Side-chain replacements in a nanobody against stonustoxin subunit beta

The target is stonustoxin subunit beta: MLVKEDQSRPDHPERFDHQDQVLCREGLTGRCYWEVERSGGVEIGVTYRGITRRGWGDDSRLGGNNKSWRLHCNDKGYTAWYNSSYTSIRLPPPVSTRVGVYVDRPAGSLSFYRVSPGVGGSSDTLTHIHTFWTTFTQEDLLPGFGFYGSGSSASLCGL

The starting nanobody, numbered sequentially rather than by an antibody scheme, is: EVKLVESGGGLVQPGGSLRLSCAASGFTRPPIFMGWYRQTPGKQRDLVADIDAGGIINYGDSVKGRFTISRDNTKNTVYLQMNSLKPEDTAVYYCARATSYGFFLETYWGQGTQVTVSS

Predicted starting complex, target first:
Amino acid sequence: MLVKEDQSRPDHPERFDHQDQVLCREGLTGRCYWEVERSGGVEIGVTYRGITRRGWGDDSRLGGNNKSWRLHCNDKGYTAWYNSSYTSIRLPPPVSTRVGVYVDRPAGSLSFYRVSPGVGGSSDTLTHIHTFWTTFTQEDLLPGFGFYGSGSSASLCGL
Amino acid sequence: EVKLVESGGGLVQPGGSLRLSCAASGFTRPPIFMGWYRQTPGKQRDLVADIDAGGIINYGDSVKGRFTISRDNTKNTVYLQMNSLKPEDTAVYYCARATSYGFFLETYWGQGTQVTVSS
């Protein structure tokens, strides 16, 4: 389980100097799926390793540039961002704090799902939120997280 | 325990049709994708068709336009409608279901159902 890191850590070249964002170290290959459990408002993203790490601008914001994608999540709904363009997605109740992310590098897709727990022995339910289409380059893709509002957190499920 | 049960295979003449079904039971996690692969002796399994949780479908090149994958989520079942069958479609057809394990996908396979296309 990965939790939001302590904001008092010293600067590192791989860290964002202004954006409240963190990246996982593991590169994604082939077909990958993971789930994120959130508390509060979070942004769940995927980015090429080469995203700019400095400044306040869109070039360092997940989903603010052509190197990264993000899903902005809270209890009210979802907004999908790429290259500073967005799509708002509303799903019928019930709300969920768990999001599934599916990357299919060969097919060129990045998909997000709301994950709702099963009831009475039923399996969990995936509800489609949004799919981004792109031709992925050979550069490493990394999972990433952004945070807004005090006390927000995210963790990777099943790790 | 998890199970994938294929049905619908058999012997059919060239130009004919078959419909395969694969019913899943015992899974607590939804499929990231489900679909069909086929294998002839001495060869690796080849993609025939799969469908992911969002409904995105991939077909193998040799079956595109002739085969149609579909699913019924209420029955946890995926179907393969095979039309205009050719002798080269003769193979064992395996149901595949992928679930997550960390960042990786773990694929479960059925036992296979034989499809034979000959006169």

All structures and outcomes here are computed predictions, not measurements.

Trial 1. Binding-wise, the R29->Y + S100->T variant is predicted to be greatly impaired. In the starting binder, R29 of CDR1 forms salt bridges with target E35 and D124, while S100 of CDR3 rests against target Y33. The variant cannot be placed reliably on the target, and neither replacement can be blamed alone.

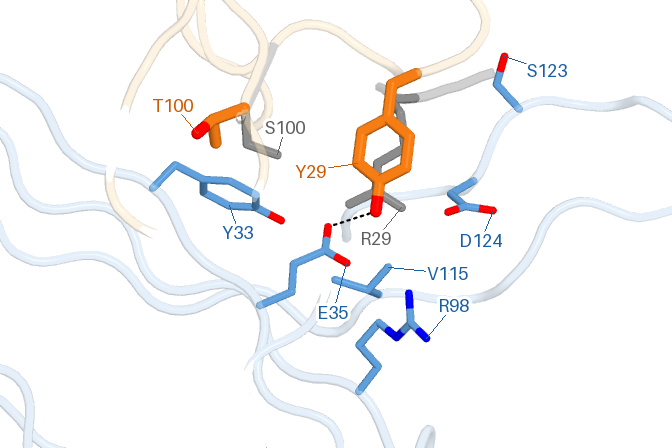
R29->Y + S100->T near target Y33, E35 and D124, with old side chains gray, new ones orange and target residues blue. These views use one predicted model apiece and draw its polar contacts as dashes; the text counts only contacts that most of the models share.

Trial 2. Relative to the best design so far, still the start, R29->S + N58->S seems to strongly disfavor the modelled complex. Serine lacks the reach and charge behind R29's salt bridges, while N58 of CDR2 only grazes target R31 and D104. With no dependable structure for the variant, the cause stays open.

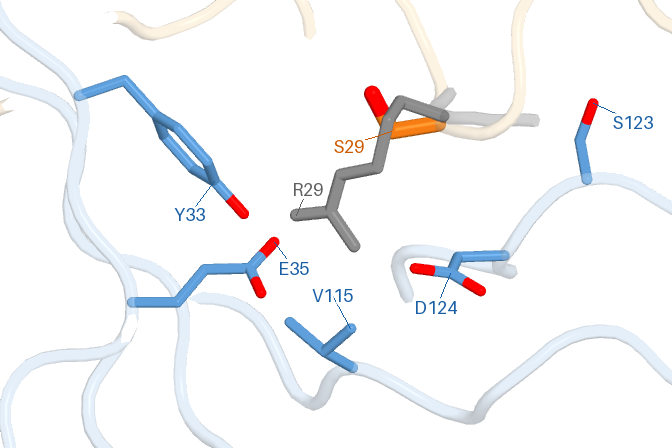
R29->S beside target E35, S123 and D124.

Trial 3. With R29->H, the binder is expected to bind about as tightly. Histidine trades both salt bridges for a hydrogen bond to target D124, and binder F103 loses its backbone hydrogen bond with target Y33. The salt bridges thus appear dispensable, perhaps because pairing charges means stripping water from them. The starting design stays.

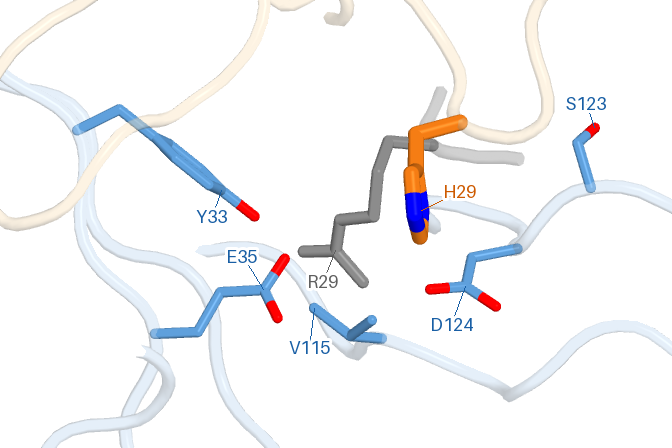
R29->H with target Y33, E35 and D124.

Trial 4. The variant P30->R + I56->L gives a large predicted affinity loss. Beforehand, binder P30 sits against target D124 and L126, and binder I56 against target W133. Arginine removes proline's backbone constraint and leucine moves a branch point, so either could spoil a close fit, but the new contacts are too uncertain to tell.

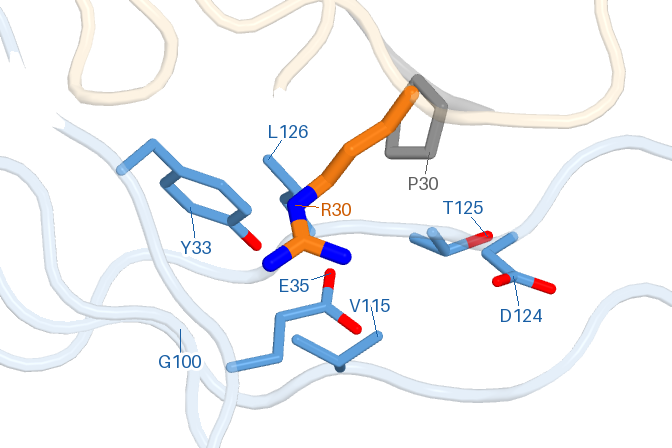
P30->R near target D124 and L126, with the variant laid onto the earlier design's pose.

Trial 5. The R29->K + F104->G variant is predicted to bind more avidly than the best design so far. K29 keeps the positive charge but gives up the salt bridges, merely brushing target S123. Binder F104 has no steady partner, whereas G104 lightly meets target R31, C32 and Y33. Glycine may let CDR3 settle against that strand, though this trial cannot divide the credit. Both replacements are carried forward.

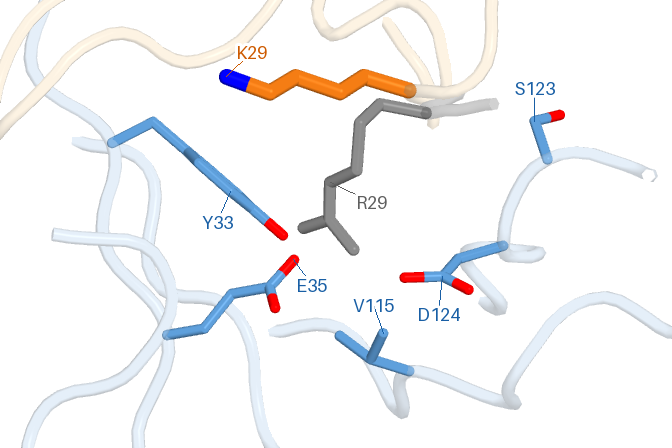
R29->K alongside target E35, S123 and D124.

Trial 6. The modelled grip of the L105->P variant loosens sharply. Binder L105 lies against target R31, and the variant has no trustworthy placement. Proline shortens the nonpolar side chain, removes a backbone NH and restricts the loop, any of which could unsettle CDR3.

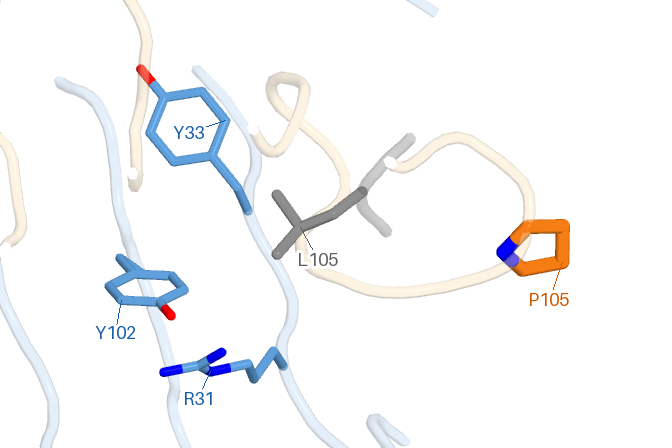
L105->P near target R31 and Y33, with the variant laid onto the earlier design's pose.

Trial 7. Binding-wise, N58->W + L105->D is computed to be severely impaired. Both original residues meet target R31, N58 faintly and L105 more fully. Aspartate might look like a natural partner for arginine, but no reliable complex emerges. Losing leucine's nonpolar surface would fit trial 6 too, although the bulky tryptophan may contribute.

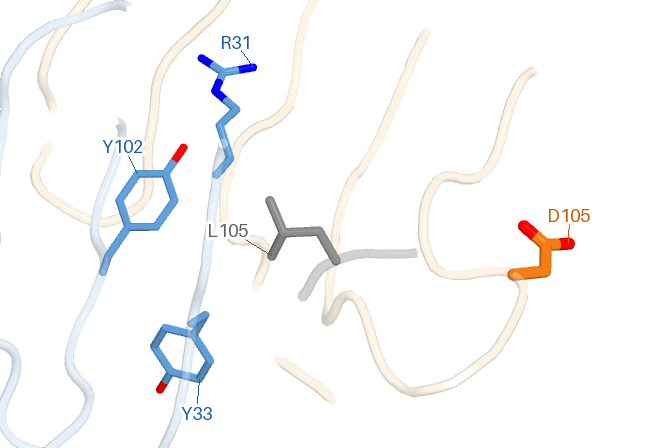
L105->D by target R31 and Y102, with the variant superimposed on the earlier design's pose.

Trial 8. Relative to the best design so far, S100->G is predicted to strongly favor complex formation. Binder S100 packs against target Y33, whereas G100 hardly reaches it, so added contact is not the explanation. Glycine may relieve crowding beside the ring or permit a more comfortable CDR3 backbone. The replacement is kept.

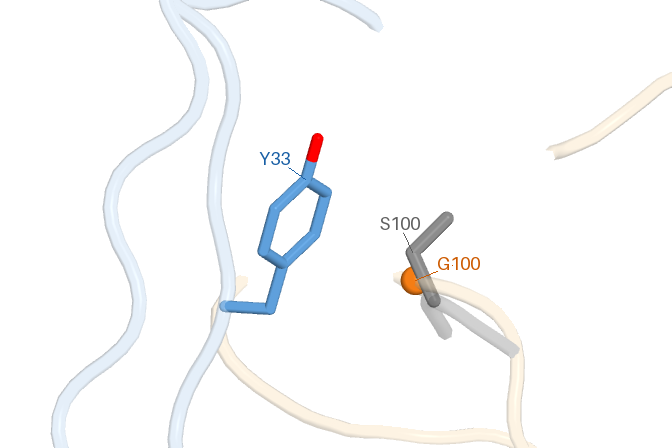
S100->G next to target Y33.

Trial 9. With I32->F + D52->I, the binder is expected to bind far less tightly. Binder I32 fits against target Y33 and Y102, and binder D52 also leans on Y102. Phenylalanine may crowd these strand tyrosines, or CDR2 may need its small polar aspartate. The variant's position is too uncertain to decide.

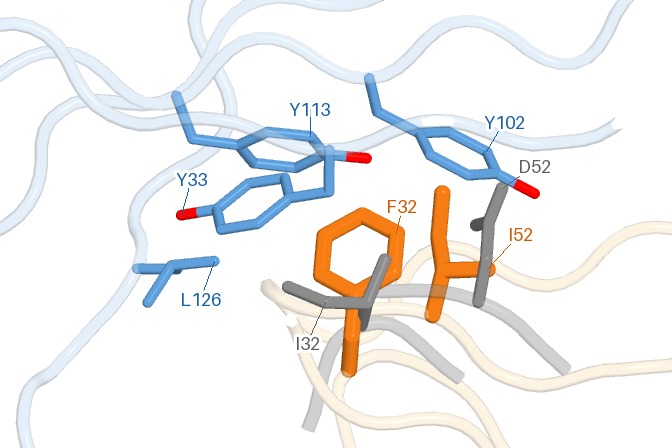
I32->F + D52->I among target Y33, Y102 and Y113.

Trial 10. The variant P30->Q + G100->D brings a steep loss of predicted affinity. It removes the proline resting on target D124 and L126 and puts a charged side chain where glycine just skims target Y33. Either could plausibly disturb its loop, but there is no credible pose to inspect.

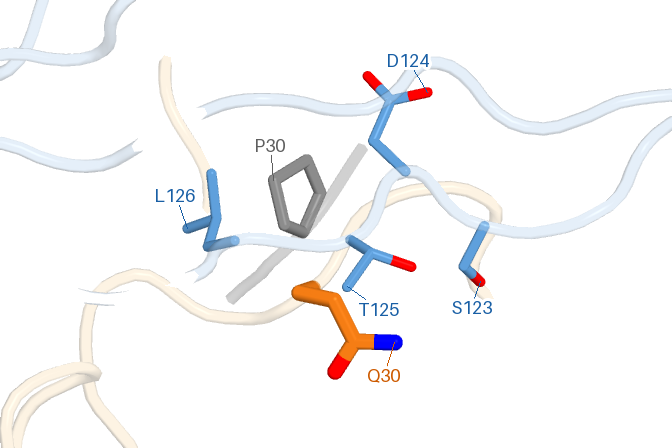
P30->Q beside target D124, T125 and L126.

Trial 11. The N58->R variant is predicted to bind about as well as the best design so far. Asparagine grazes target R31 and D104, while arginine packs against R31 and brings two positive charges close together. Added contact and repulsion may roughly cancel. The replacement is not adopted here.

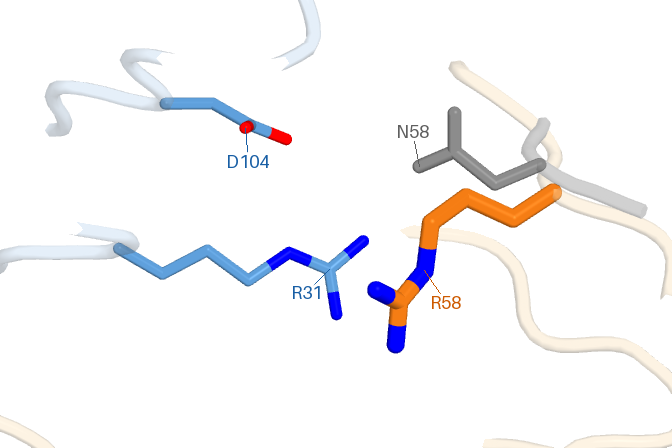
N58->R near target R31 and D104.

Trial 12. The computed grip of the P31->A + N58->R variant tightens. Binder R58 again lies against target R31, and binder D52 now sits near the like-charged target D104. Binder A31, like the proline before it, scarcely touches target L126. Comparison with trial 11 points to alanine, alone or in concert with R58. The contacts do not explain the gain, though CDR1 may benefit from a freer backbone. Both replacements are carried forward.

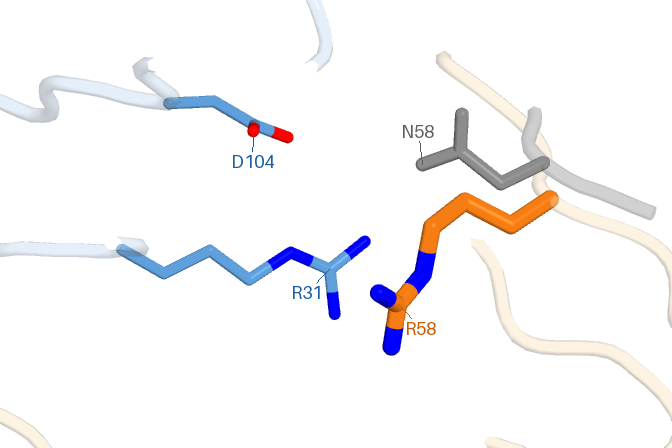
N58->R, one of this trial's replacements, with target R31 and D104.

Trial 13. Binding-wise, the G104->F variant is predicted to be impaired. The restored phenylalanine packs against target C32, but binder F103 loses its contact with target L28, and binder R58 its packing on target R31. This isolates a preference for G104, probably because a ring here displaces more useful contacts.

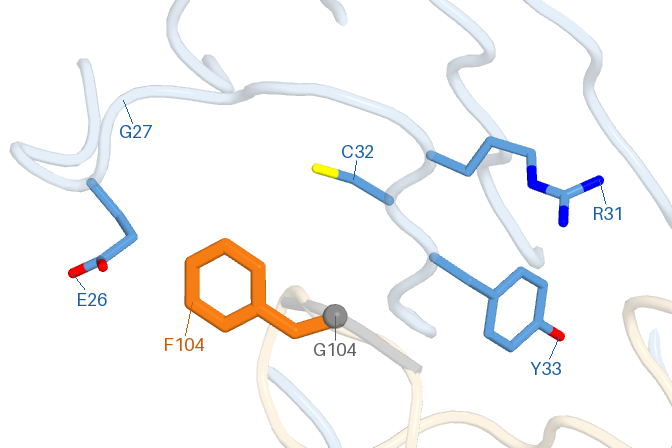
G104->F beside target R31, C32 and Y33.

Trial 14. Relative to the best design so far, I32->L + F103->H seems to heavily disfavor the predicted complex. Binder L32 still meets target Y33 and Y102. Binder F103, however, occupies a largely nonpolar pocket of target C24, E26, L28, W34, P143, L156 and L159, with a backbone hydrogen bond to Y33. H103 instead bonds to the backbone of target G27 and touches L28, T29 and C32. Other contacts shift too, and binder D50 loses its salt bridge with target R31. Vacating much of the pocket is a likely cause, though L32 may share the blame.

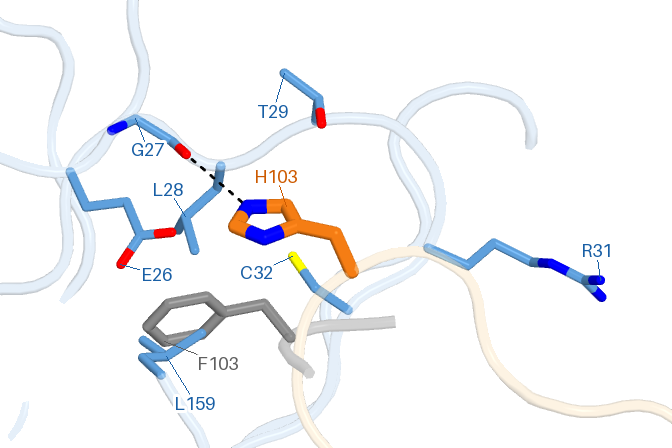
F103->H near target G27, L28 and C32, with the old binder laid onto the new pose.

Trial 15. With P30->T + R58->N, the binder is expected to bind much less tightly. T30 retains contact with target L126 and hydrogen-bonds to the backbone of target D124, while N58 only brushes target R31. Since position 58 makes little difference in trial 11, suspicion falls on losing proline, although that comparison predates A31.

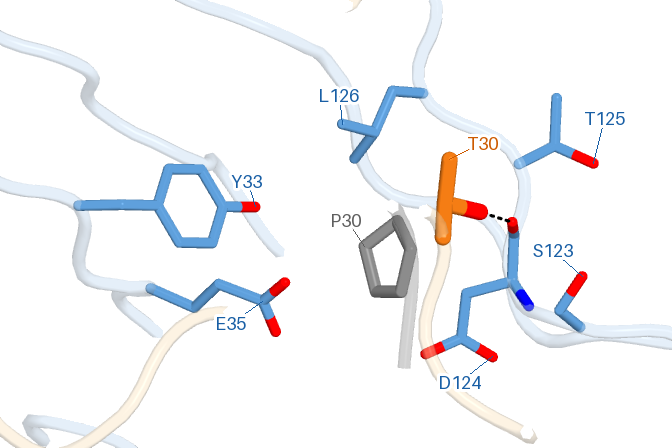
P30->T with target D124, T125 and L126.

Trial 16. The variant F103->K shows a large predicted affinity loss. Lysine hydrogen-bonds to the backbone of target G27, abandoning the pocket and the backbone bond with target Y33. Binder L105 also leaves target R31, and new contacts from binder Y101 to target Y33 and E35 do not compensate. The pocket presumably suits a nonpolar ring far better than a charge.

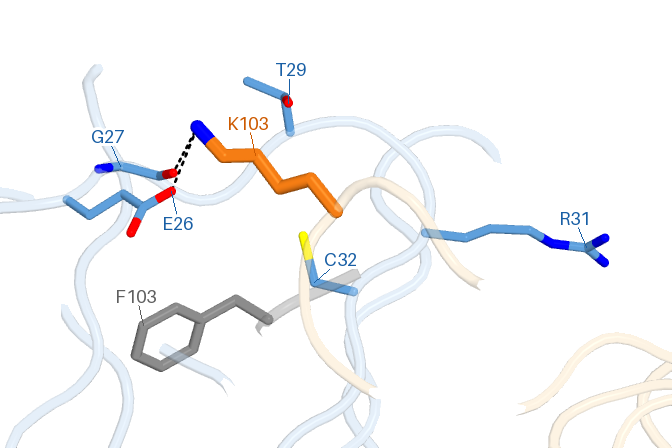
F103->K near target E26, G27 and C32, with the old binder laid onto the new pose.

Trial 17. The P30->Y variant is predicted to bind far less avidly than the best design so far. Tyrosine keeps proline's contacts with target D124 and L126 and adds T125, so lost contact cannot explain the result. Every variant lacking P30 fares badly, suggesting that its compact, rigid ring shapes CDR1 for this surface.

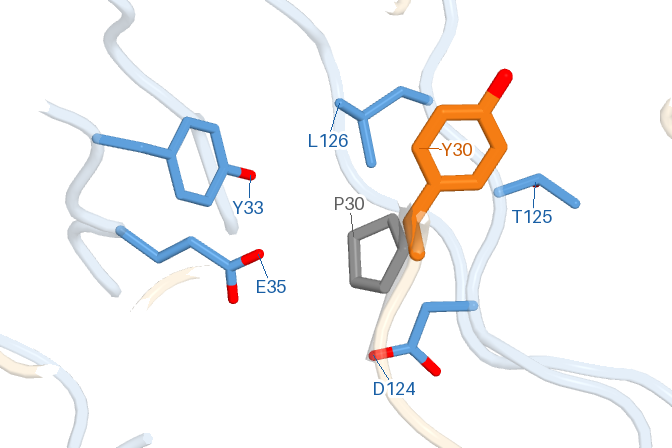
P30->Y against target D124, T125 and L126.

The best design overall comes from trial 12 and carries R29->K + P31->A + N58->R + S100->G + F104->G. Its interface is modelled with confidence, and it is predicted to bind far better than the start.

Its sequence is: EVKLVESGGGLVQPGGSLRLSCAASGFTKPAIFMGWYRQTPGKQRDLVADIDAGGIIRYGDSVKGRFTISRDNTKNTVYLQMNSLKPEDTAVYYCARATGYGFGLETYWGQGTQVTVSS

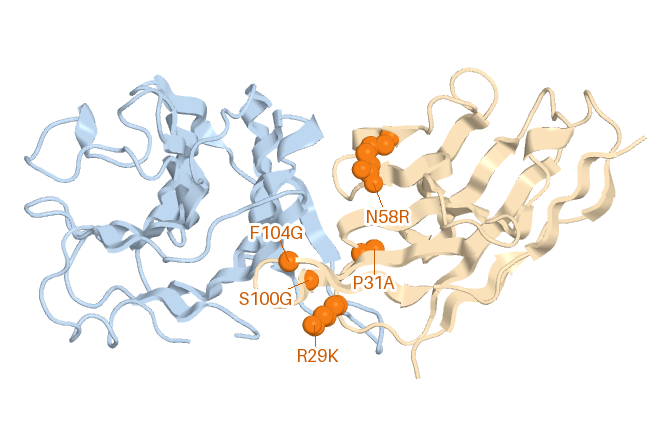
The whole final complex, with the target pale blue, the binder pale orange and side chains that differ from the start as orange spheres.

The predictions favor a binder that fills the pocket around target L28, W34, P143 and L156 with a nonpolar ring, F103, whose backbone pairs with target Y33. Nearby in CDR3, they favor glycine at 100 and 104, even though larger residues make more direct contact. In CDR1, they favor P30 against target D124 and L126, and alanine over proline at 31, at least alongside R58.

The preferred design also sets I32 against target Y33 and Y102, and surrounds target R31 with nonpolar F33 and L105 and a salt bridge from D50. Binder A53 and G54 meet target Y113, I56 covers target W133, and T28 pairs its backbone with target D124. Of these, only L105 is tested alone. Binder position 29 can do without its salt bridges, and 58 accepts asparagine or arginine.

The predictions argue against charged and probably other polar residues at 103, bulk at 104, proline at 105 and replacing P30. Throughout, an extra contact or hydrogen bond appears to matter less than preserving the shape of the loops and the fit of F103.